# Nanobody swaps against a Paenibacillus NTF2 family protein

The target was a nuclear transport factor 2 family protein from Paenibacillus.

Target sequence: MLTSLANPIQKFIEATNDHNMKALLSVFNDSSVVSDHGRDFSGLKEIKEWADTYYIGMNVTLEIKEATGTGDNYFVSTVVTGDFEGGPFPFDFHFSVNNDVIACLEIIG

Starting nanobody, numbered sequentially: QVQLQESGGGLVQAGGSLRLSCAASGNISSKSPMGWYRQAPGKEREFVAAIVKPGGTDYADSVKGRFTISRDNAKNTVYLQMNSLKPEDTAVYYCASYFAYYWGQGTQVTVSS

Modelled complex:
């Protein structure tokens, strides 16, 4: 399941579960957008702020339940845990990739 | 089970103030990230404000300087102080747990010109 995903998505998931901010940011660039809870975080500075506040900074750990997609577009169903009470909670990750970079990530709970 | 109950909405004149409350029950920790969202008729629900660990706050650009989110950990309650209200703030306001993705029933805020 993990190995069927595009390389930057595999790196994203591994970086998430290692809580490694540097590795996480390496799969994005200044054209990338993360959309989460109805907000857009554009470019590396905003994506780092999002990750510090809501993602790496909460020690989010994810488990893949399903993964589909080919080429440039992937849908990954997960459950997440972290430094919040409750869970695991279901979250869906919609990835668009371009030139070995995540161009767009939409997170839907 | 987790329940969120919003209160404090109502009708107010432009320039006025309202304070919304969100009481949380069940197993949602007072340390969990919490937020306020709003939905006007015919529009998508939009982010308003969040209070996150360790008490940091985050605001949509449209409300910065006018709205203040706060938390009373002893009461497991989150507040949204809304000042300098404008007609475009008219919406149903929802409290939400960030990670549980649970929404309250909403409270109507109507700002008359």
């Amino acid at each position: 399941m993990l190995t069927s995903l595009a390389n930057p998505i595999q790196k994203f998931i591994e970086a998430t579960n290692d809580h490694n901010m540097k590795a996480l940011l390496s799969v994005f660039n200044d054209s990338s957008v993360v959309s989460d809870h109805g907000r857009d975080f554009s470019g590396l500075k905003e994506i780092k702020e999002w990750a510090d506040t809501y993602y790496i900074g909460m020690n989010v750990t994810l488990e893949i339940k399903e993964a589909t997609g080919t080429g440039d577009n992937y849908f990954v169903s997960t459950v997440v845990t972290g430094d919040f009470e409750g869970g695991p909670f279901p979250f869906d990750f919609h990835f668009s990739v371009n030139n070995d970079v995540i161009a767009c990530l939409e997170i839907i709970g | 089970q987790v329940q969120l109950q919003e209160s404090g909405g109502g009708l107010v004149q432009a320039g006025g103030s309202l304070r919304l409350s969100c009481a949380a029950s069940g197993n949602i920790s007072s340390k969990s990230p919490m937020g306020w969202y709003r939905q006007a008729p015919g529009k998508e629900r939009e982010f308003v404000a969040a209070i996150v660990k360790p008490g940091g706050t985050d605001y949509a650009d449209s409300v910065k300087g006018r709205f203040t989110i706060s938390r009373d950990n002893a009461k497991n309650t989150v507040y949204l102080q809304m000042n300098s209200l404008k007609p475009e703030d008219t919406a149903v306001y929802y409290c939400a747990s960030y990670f549980a993705y649970y929404w309250g029933q909403g409270t109507q805020v109507t700002v008359s010109s």

Every structure here, and every gain, loss or lack of change, was computed rather than measured.

## The binder's three loops

The first mutant combined p.Ser29Gln, p.Ala50Tyr and p.Tyr98Ser, and was predicted to destabilize the complex severely. It could not be placed reliably on the target. In the starting design, which remained the reference, CDR1's Ser29 touched target Glu85 and CDR2's Ala50 grazed target Tyr54. CDR3's Tyr98 hydrogen-bonded to target Asp36 and His37 and packed against His37 and Tyr54. Losing that ring or crowding position 50 could each have been costly.

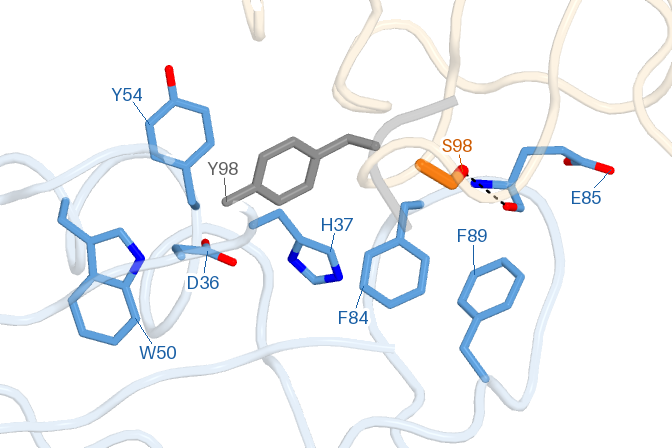
The p.Tyr98Ser swap, old side chain gray and new orange, with target residues including Asp36, His37 and Tyr54 in blue. Only one of the repeated predictions is pictured each time, with dashes for its possible hydrogen bonds; the text counts only contacts that most of the models share.

With p.Ala50Pro alone, predicted binding was greatly reduced, again without a dependable pose. Alanine's faint contact with target Tyr54 hardly explained this. Proline lacks a backbone NH and may have distorted the strand leading into CDR2.

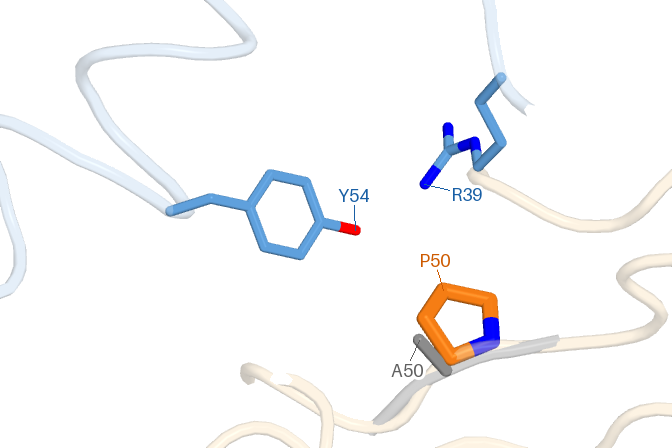
The p.Ala50Pro swap beside target Arg39 and Tyr54.

The CDR1 swap p.Ile28Val was superior by the score and became the reference. Neither side chain touched the target consistently, so contacts did not explain the gain.

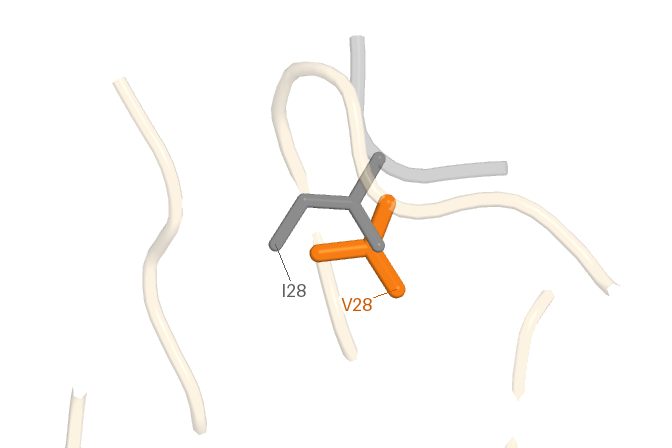
The p.Ile28Val swap, with no target residue near enough to draw.

In CDR3, p.Phe99Pro reduced predicted binding and was dropped. Phenylalanine had covered a hydrophobic patch formed by target Met58, Val60, Phe84, Phe89 and Phe91, whereas proline reached only the phenylalanines. Binder Tyr98 also lost its packing and backbone hydrogen bond with target His37, and binder Tyr101 left target Phe91, suggesting a wider disturbance of the loop.

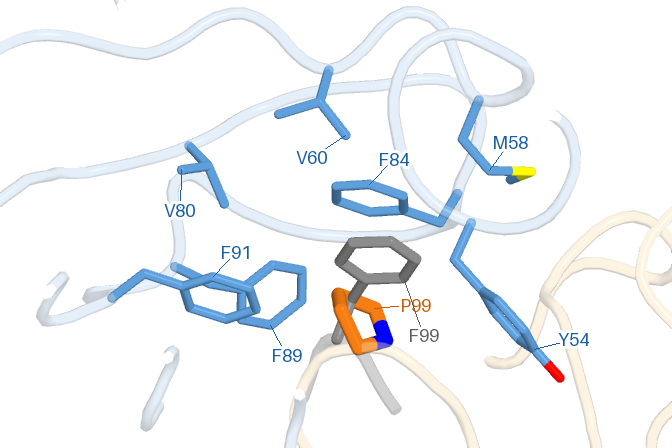
The p.Phe99Pro swap among target Met58, Val60, Phe84, Phe89 and Phe91.

Together, p.Val28Thr, p.Asp58Ser and p.Tyr98Glu were far inferior by the score and gave no trustworthy pose. Binder Val28 had no steady contact to lose, but CDR2's Asp58 had formed a salt bridge with target Arg39 and a hydrogen bond with target Tyr54. Serine could not supply that charge, nor could glutamate reproduce Tyr98's aromatic packing on target His37 and Tyr54. Either loss might have contributed.

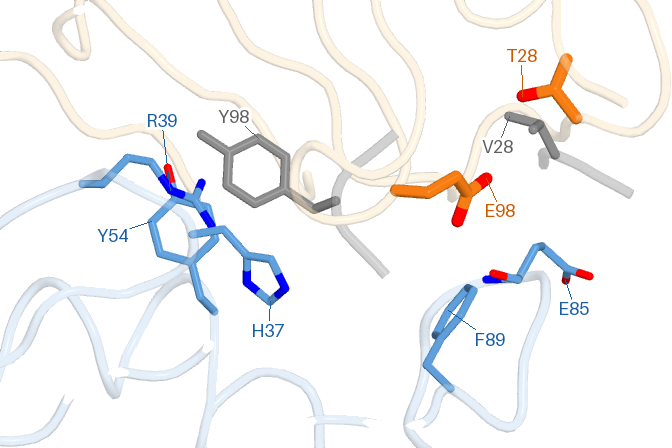
The p.Tyr98Glu and p.Val28Thr swaps, with target His37, Arg39, Tyr54, Glu85 and Phe89.

## Around target Tyr54, Met58 and Phe91

The combination of p.Pro33Ile, p.Val52Leu and p.Tyr101Asp was predicted to destabilize the complex and was not kept. In CDR1, Ile33 added target Tyr54 to proline's contact with Met58. In CDR2, Leu52 packed on target Thr53 and Tyr54 just as valine had. CDR3's Tyr101 had rested on target His37, Phe91 and Gly109, but aspartate only brushed Gly109. Binder Phe99 also lost target Met58 and Val60, so poorer coverage of the hydrophobic patch was a plausible cause.

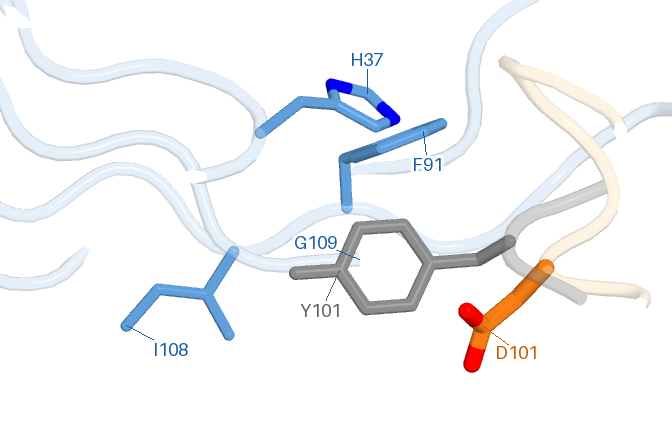
The p.Tyr101Asp swap near target His37, Phe91 and Gly109.

Pairing p.Ser30Thr with p.Pro33Ile improved predicted binding, and both swaps entered the reference. CDR1 position 30 made no steady contact as either residue. Ile33 again spanned target Tyr54 and Met58, while binder Val52 gave up Tyr54. A branched hydrocarbon suited those aromatic and nonpolar neighbors, although its contribution could not be separated from the threonine's.

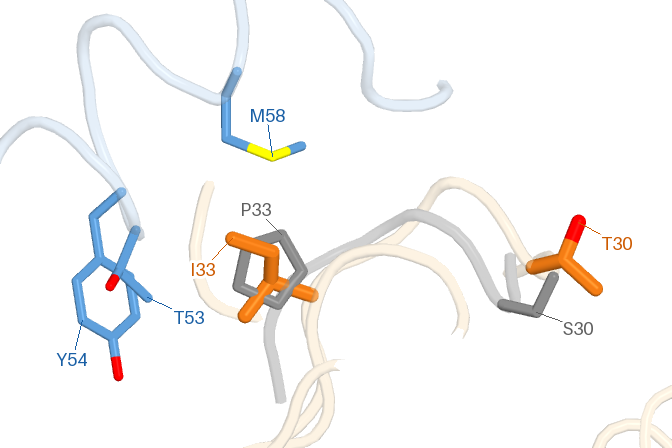
The p.Pro33Ile and p.Ser30Thr swaps, with target Thr53, Tyr54 and Met58.

A mutant carrying p.Ser29Arg and p.Tyr101Phe was inferior by the score, leaving the reference unchanged. Binder Ser29 had by then been hydrogen-bonding to target Glu85. Arginine merely packed there, forming no salt bridge despite its opposite charge. Binder Phe101 kept tyrosine's contacts and added target Ile108, so extra packing did not guarantee a better prediction.

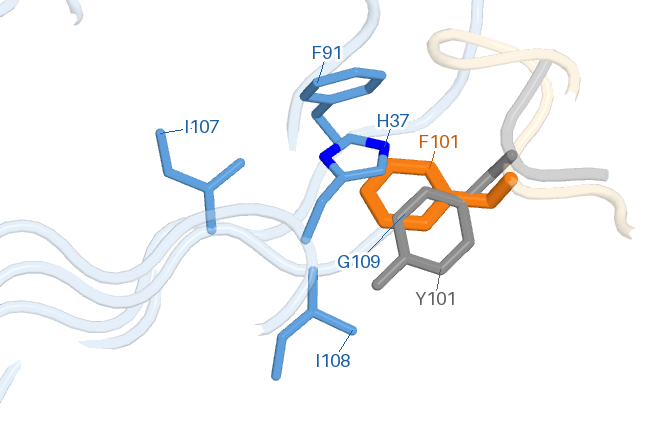
The p.Tyr101Phe swap beside target His37, Phe91, Ile108 and Gly109.

## The target loop from Asp83 to Glu85

The swaps p.Ser29Phe, p.Ser32Glu and p.Tyr101Gly were together predicted to stabilize the complex greatly, and this mutant became the reference. Binder Phe29 gave up serine's hydrogen bond and scarcely touched target Glu85. Gly101 had no steady contact, and binder Val52 stopped packing on target Thr53.

The new contacts were all in CDR1. Where Ser32 had only grazed target Glu85, Glu32 made a backbone hydrogen bond to it and packed on target Phe84. Binder Thr30 gained hydrogen bonds to Glu85, including a backbone one, and binder Lys31 packed on target Asp83. CDR1 seemed to have settled more closely along this loop, outweighing the loss of Tyr101's packing, but no single swap could be credited.

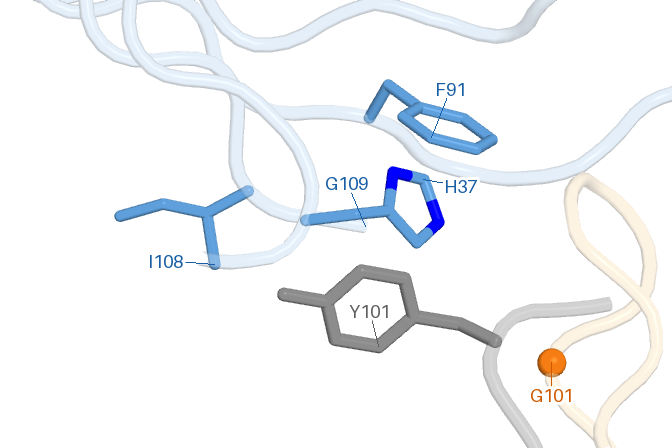
The p.Tyr101Gly swap, with target His37, Phe91, Ile108 and Gly109.

Repeated on this reference, p.Phe99Pro sharply reduced predicted binding. No reliable pose remained to compare with phenylalanine's coverage of the hydrophobic patch. With Tyr101 gone, CDR3 may have depended more heavily on Phe99.

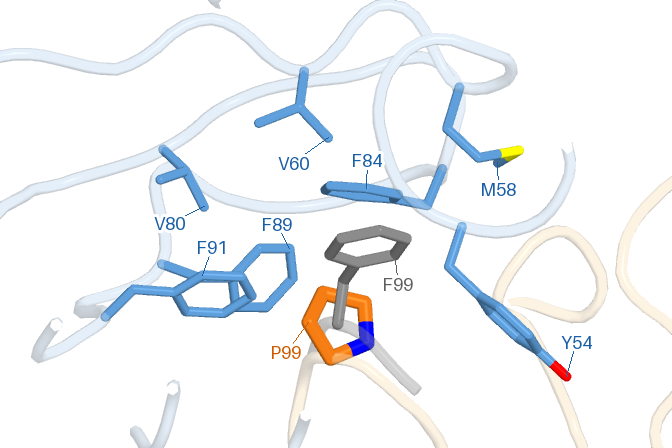
The p.Phe99Pro swap, with target Met58, Val60, Phe84, Phe89 and Phe91.

On its own, p.Lys31Val was predicted to destabilize the complex, so lysine stayed. It had lain along target Asp83, Phe84 and Glu85, with a backbone hydrogen bond to Glu85. Valine lost both Asp83 and that bond, and neighboring binder Glu32 lost its Phe84 packing and Glu85 bond. Lysine's reach and positive charge probably suited this acidic loop better than a short, branched side chain.

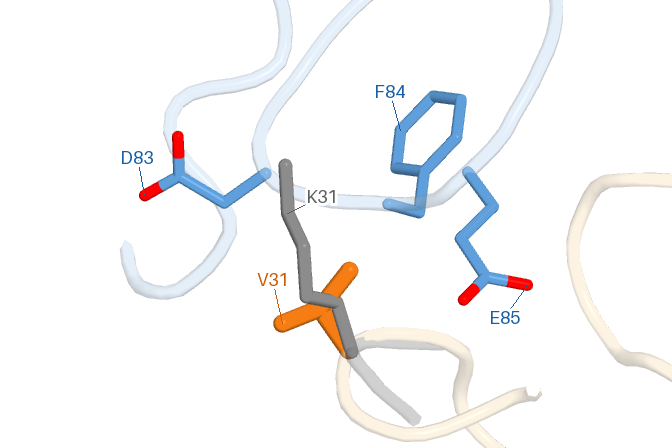
The p.Lys31Val swap against target Asp83, Phe84 and Glu85.

Predicted binding was also reduced by p.Phe29Leu with p.Thr30Ile, and neither was retained. Binder Leu29 lost only a marginal contact, but Ile30, lacking threonine's hydroxyl, kept none of its bonds to target Glu85. Binder Lys31 and Glu32 lost their backbone bonds to Glu85 too, and Lys31 left target Asp83. Binder Val52 regained target Thr53, which apparently did not compensate. The CDR1 bonds looked interdependent.

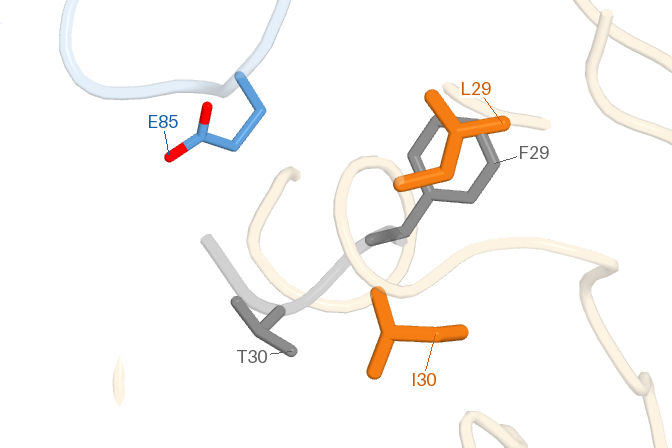
The p.Thr30Ile and p.Phe29Leu swaps near target Glu85.

## Target Arg39 and the hydrophobic patch

In CDR2, p.Val52Pro plus p.Asp58Ser proved far inferior by the score, with no convincing placement on the target. Binder Val52 had only skimmed target Thr53, though proline could have altered the backbone. Serine again removed the charge that paired binder Asp58 with target Arg39. That was consistent with an important salt bridge, but this swap was never tested alone.

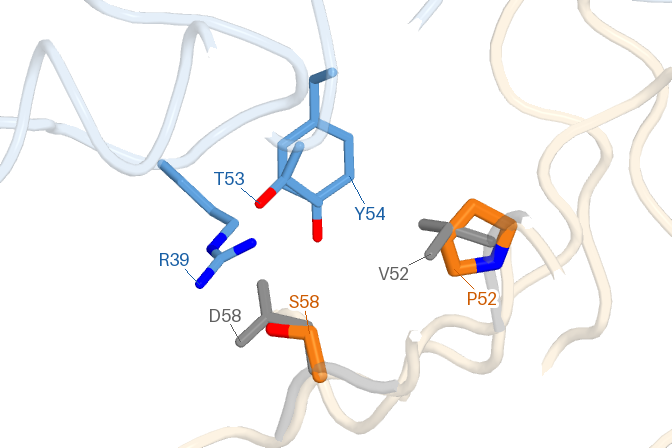
The p.Asp58Ser and p.Val52Pro swaps laid onto the earlier design's pose, with target Arg39, Thr53 and Tyr54.

Combining p.Phe29Leu with p.Phe99Leu greatly reduced predicted binding. Binder Leu29 again had no steady contact, while Leu99 held the target's three phenylalanines but missed Met58 and Val60. Binder Thr30 lost its bonds to target Glu85, and Lys31 lost target Asp83. Binder Val52 gained packing on target Thr53 and Tyr54, and framework Tyr37 bonded to the backbone of target His37. These gains suggested a shifted fit and did not rescue the mutant.

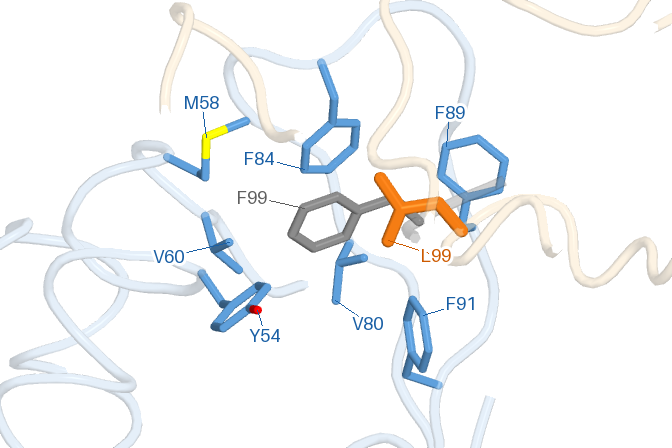
The p.Phe99Leu swap among target Met58, Val60, Phe84, Phe89 and Phe91.

The single swap p.Ile33Gly was predicted to destabilize the complex strongly. Glycine abandoned isoleucine's packing on target Tyr54 and Met58, although binder Val52 picked up both. Binder Thr30 and Lys31 lost their backbone bonds to target Glu85, and Glu32 left target Phe84. Ile33 therefore appeared to brace CDR1 as well as cover nonpolar surface.

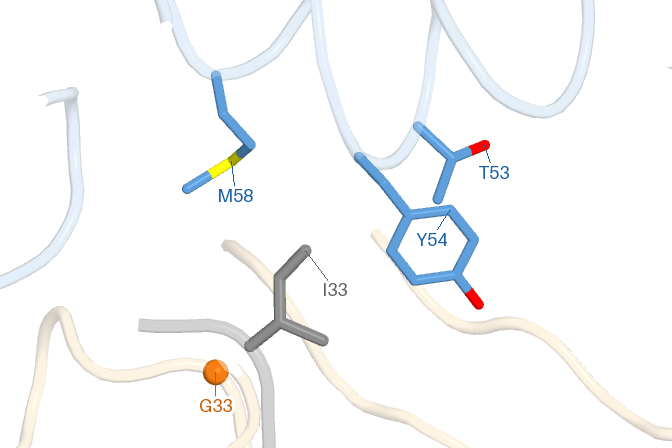
The p.Ile33Gly swap beside target Thr53, Tyr54 and Met58.

By the score, p.Phe99Ile was far inferior as well. Like leucine, isoleucine touched the target's phenylalanines without reaching Met58 or Val60. Binder Val52 gained target Tyr54, but Lys31 and Glu32 lost their backbone bonds to target Glu85, and Glu32 left Phe84. This isolated swap suggested that hydrophobicity was insufficient without the ring's size and shape.

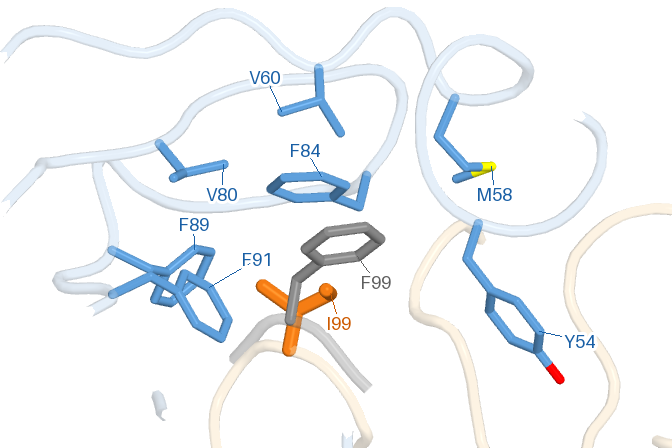
The p.Phe99Ile swap, with target Met58, Val60, Phe84, Phe89 and Phe91.

With p.Phe29Tyr, p.Lys31Gly and p.Phe99Tyr, predicted binding was heavily reduced. Binder Tyr29 made no steady contact, and Gly31 barely reached the loop that lysine had covered. Binder Tyr99 kept most of the patch and hydrogen-bonded to the backbone of target Tyr54, but lost Met58. Binder Thr30 and Glu32 lost backbone bonds to target Glu85, and Tyr98 lost a hydrogen bond to target His37. With CDR1 also altered, the added hydroxyl at position 99 could not be blamed alone.

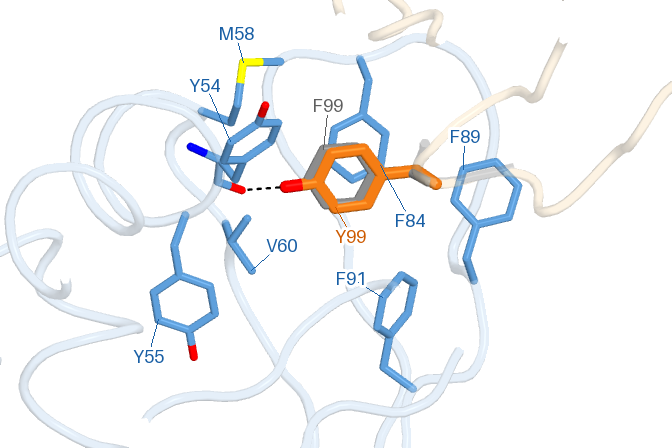
The p.Phe99Tyr swap, with target Tyr54, Met58, Val60, Phe84, Phe89 and Phe91.

## The interface as a whole

The best design carried p.Ile28Val, p.Ser29Phe, p.Ser30Thr, p.Ser32Glu, p.Pro33Ile and p.Tyr101Gly. It was far superior to the start by the score, and its interface was modelled with confidence.

Final sequence: QVQLQESGGGLVQAGGSLRLSCAASGNVFTKEIMGWYRQAPGKEREFVAAIVKPGGTDYADSVKGRFTISRDNAKNTVYLQMNSLKPEDTAVYYCASYFAGYWGQGTQVTVSS

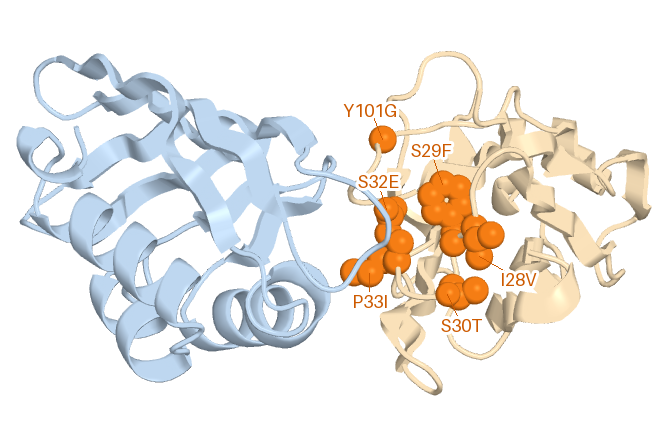
The final complex, target pale blue and binder pale orange, with side chains that differ from the start as orange spheres.

The predictions favored phenylalanine at binder position 99, spanning target Met58, Val60, Phe84, Phe89 and Phe91, with binder Ala100 also resting on Phe89. Every replacement that could be modelled lost Met58. They also favored a branched hydrophobe, Ile33, against target Tyr54 and Met58.

Along target Asp83 to Glu85, the preferred binder had hydroxyl-bearing Thr30, long Lys31 and Glu32, all making backbone hydrogen bonds to Glu85. It retained aromatic Tyr98 against target Asp36, His37 and Tyr54, and acidic Asp58 paired with target Arg39, on which framework Phe47 packed. Binder positions 58 and 98 were only changed in combinations, so their individual importance was less certain.

The predictions disfavored proline at binder positions 50 and 99, smaller side chains at 31, 33 and 99, and changes that loosened CDR1 from target Glu85. A large side chain at binder position 101 was dispensable once CDR1 lay closely along that loop.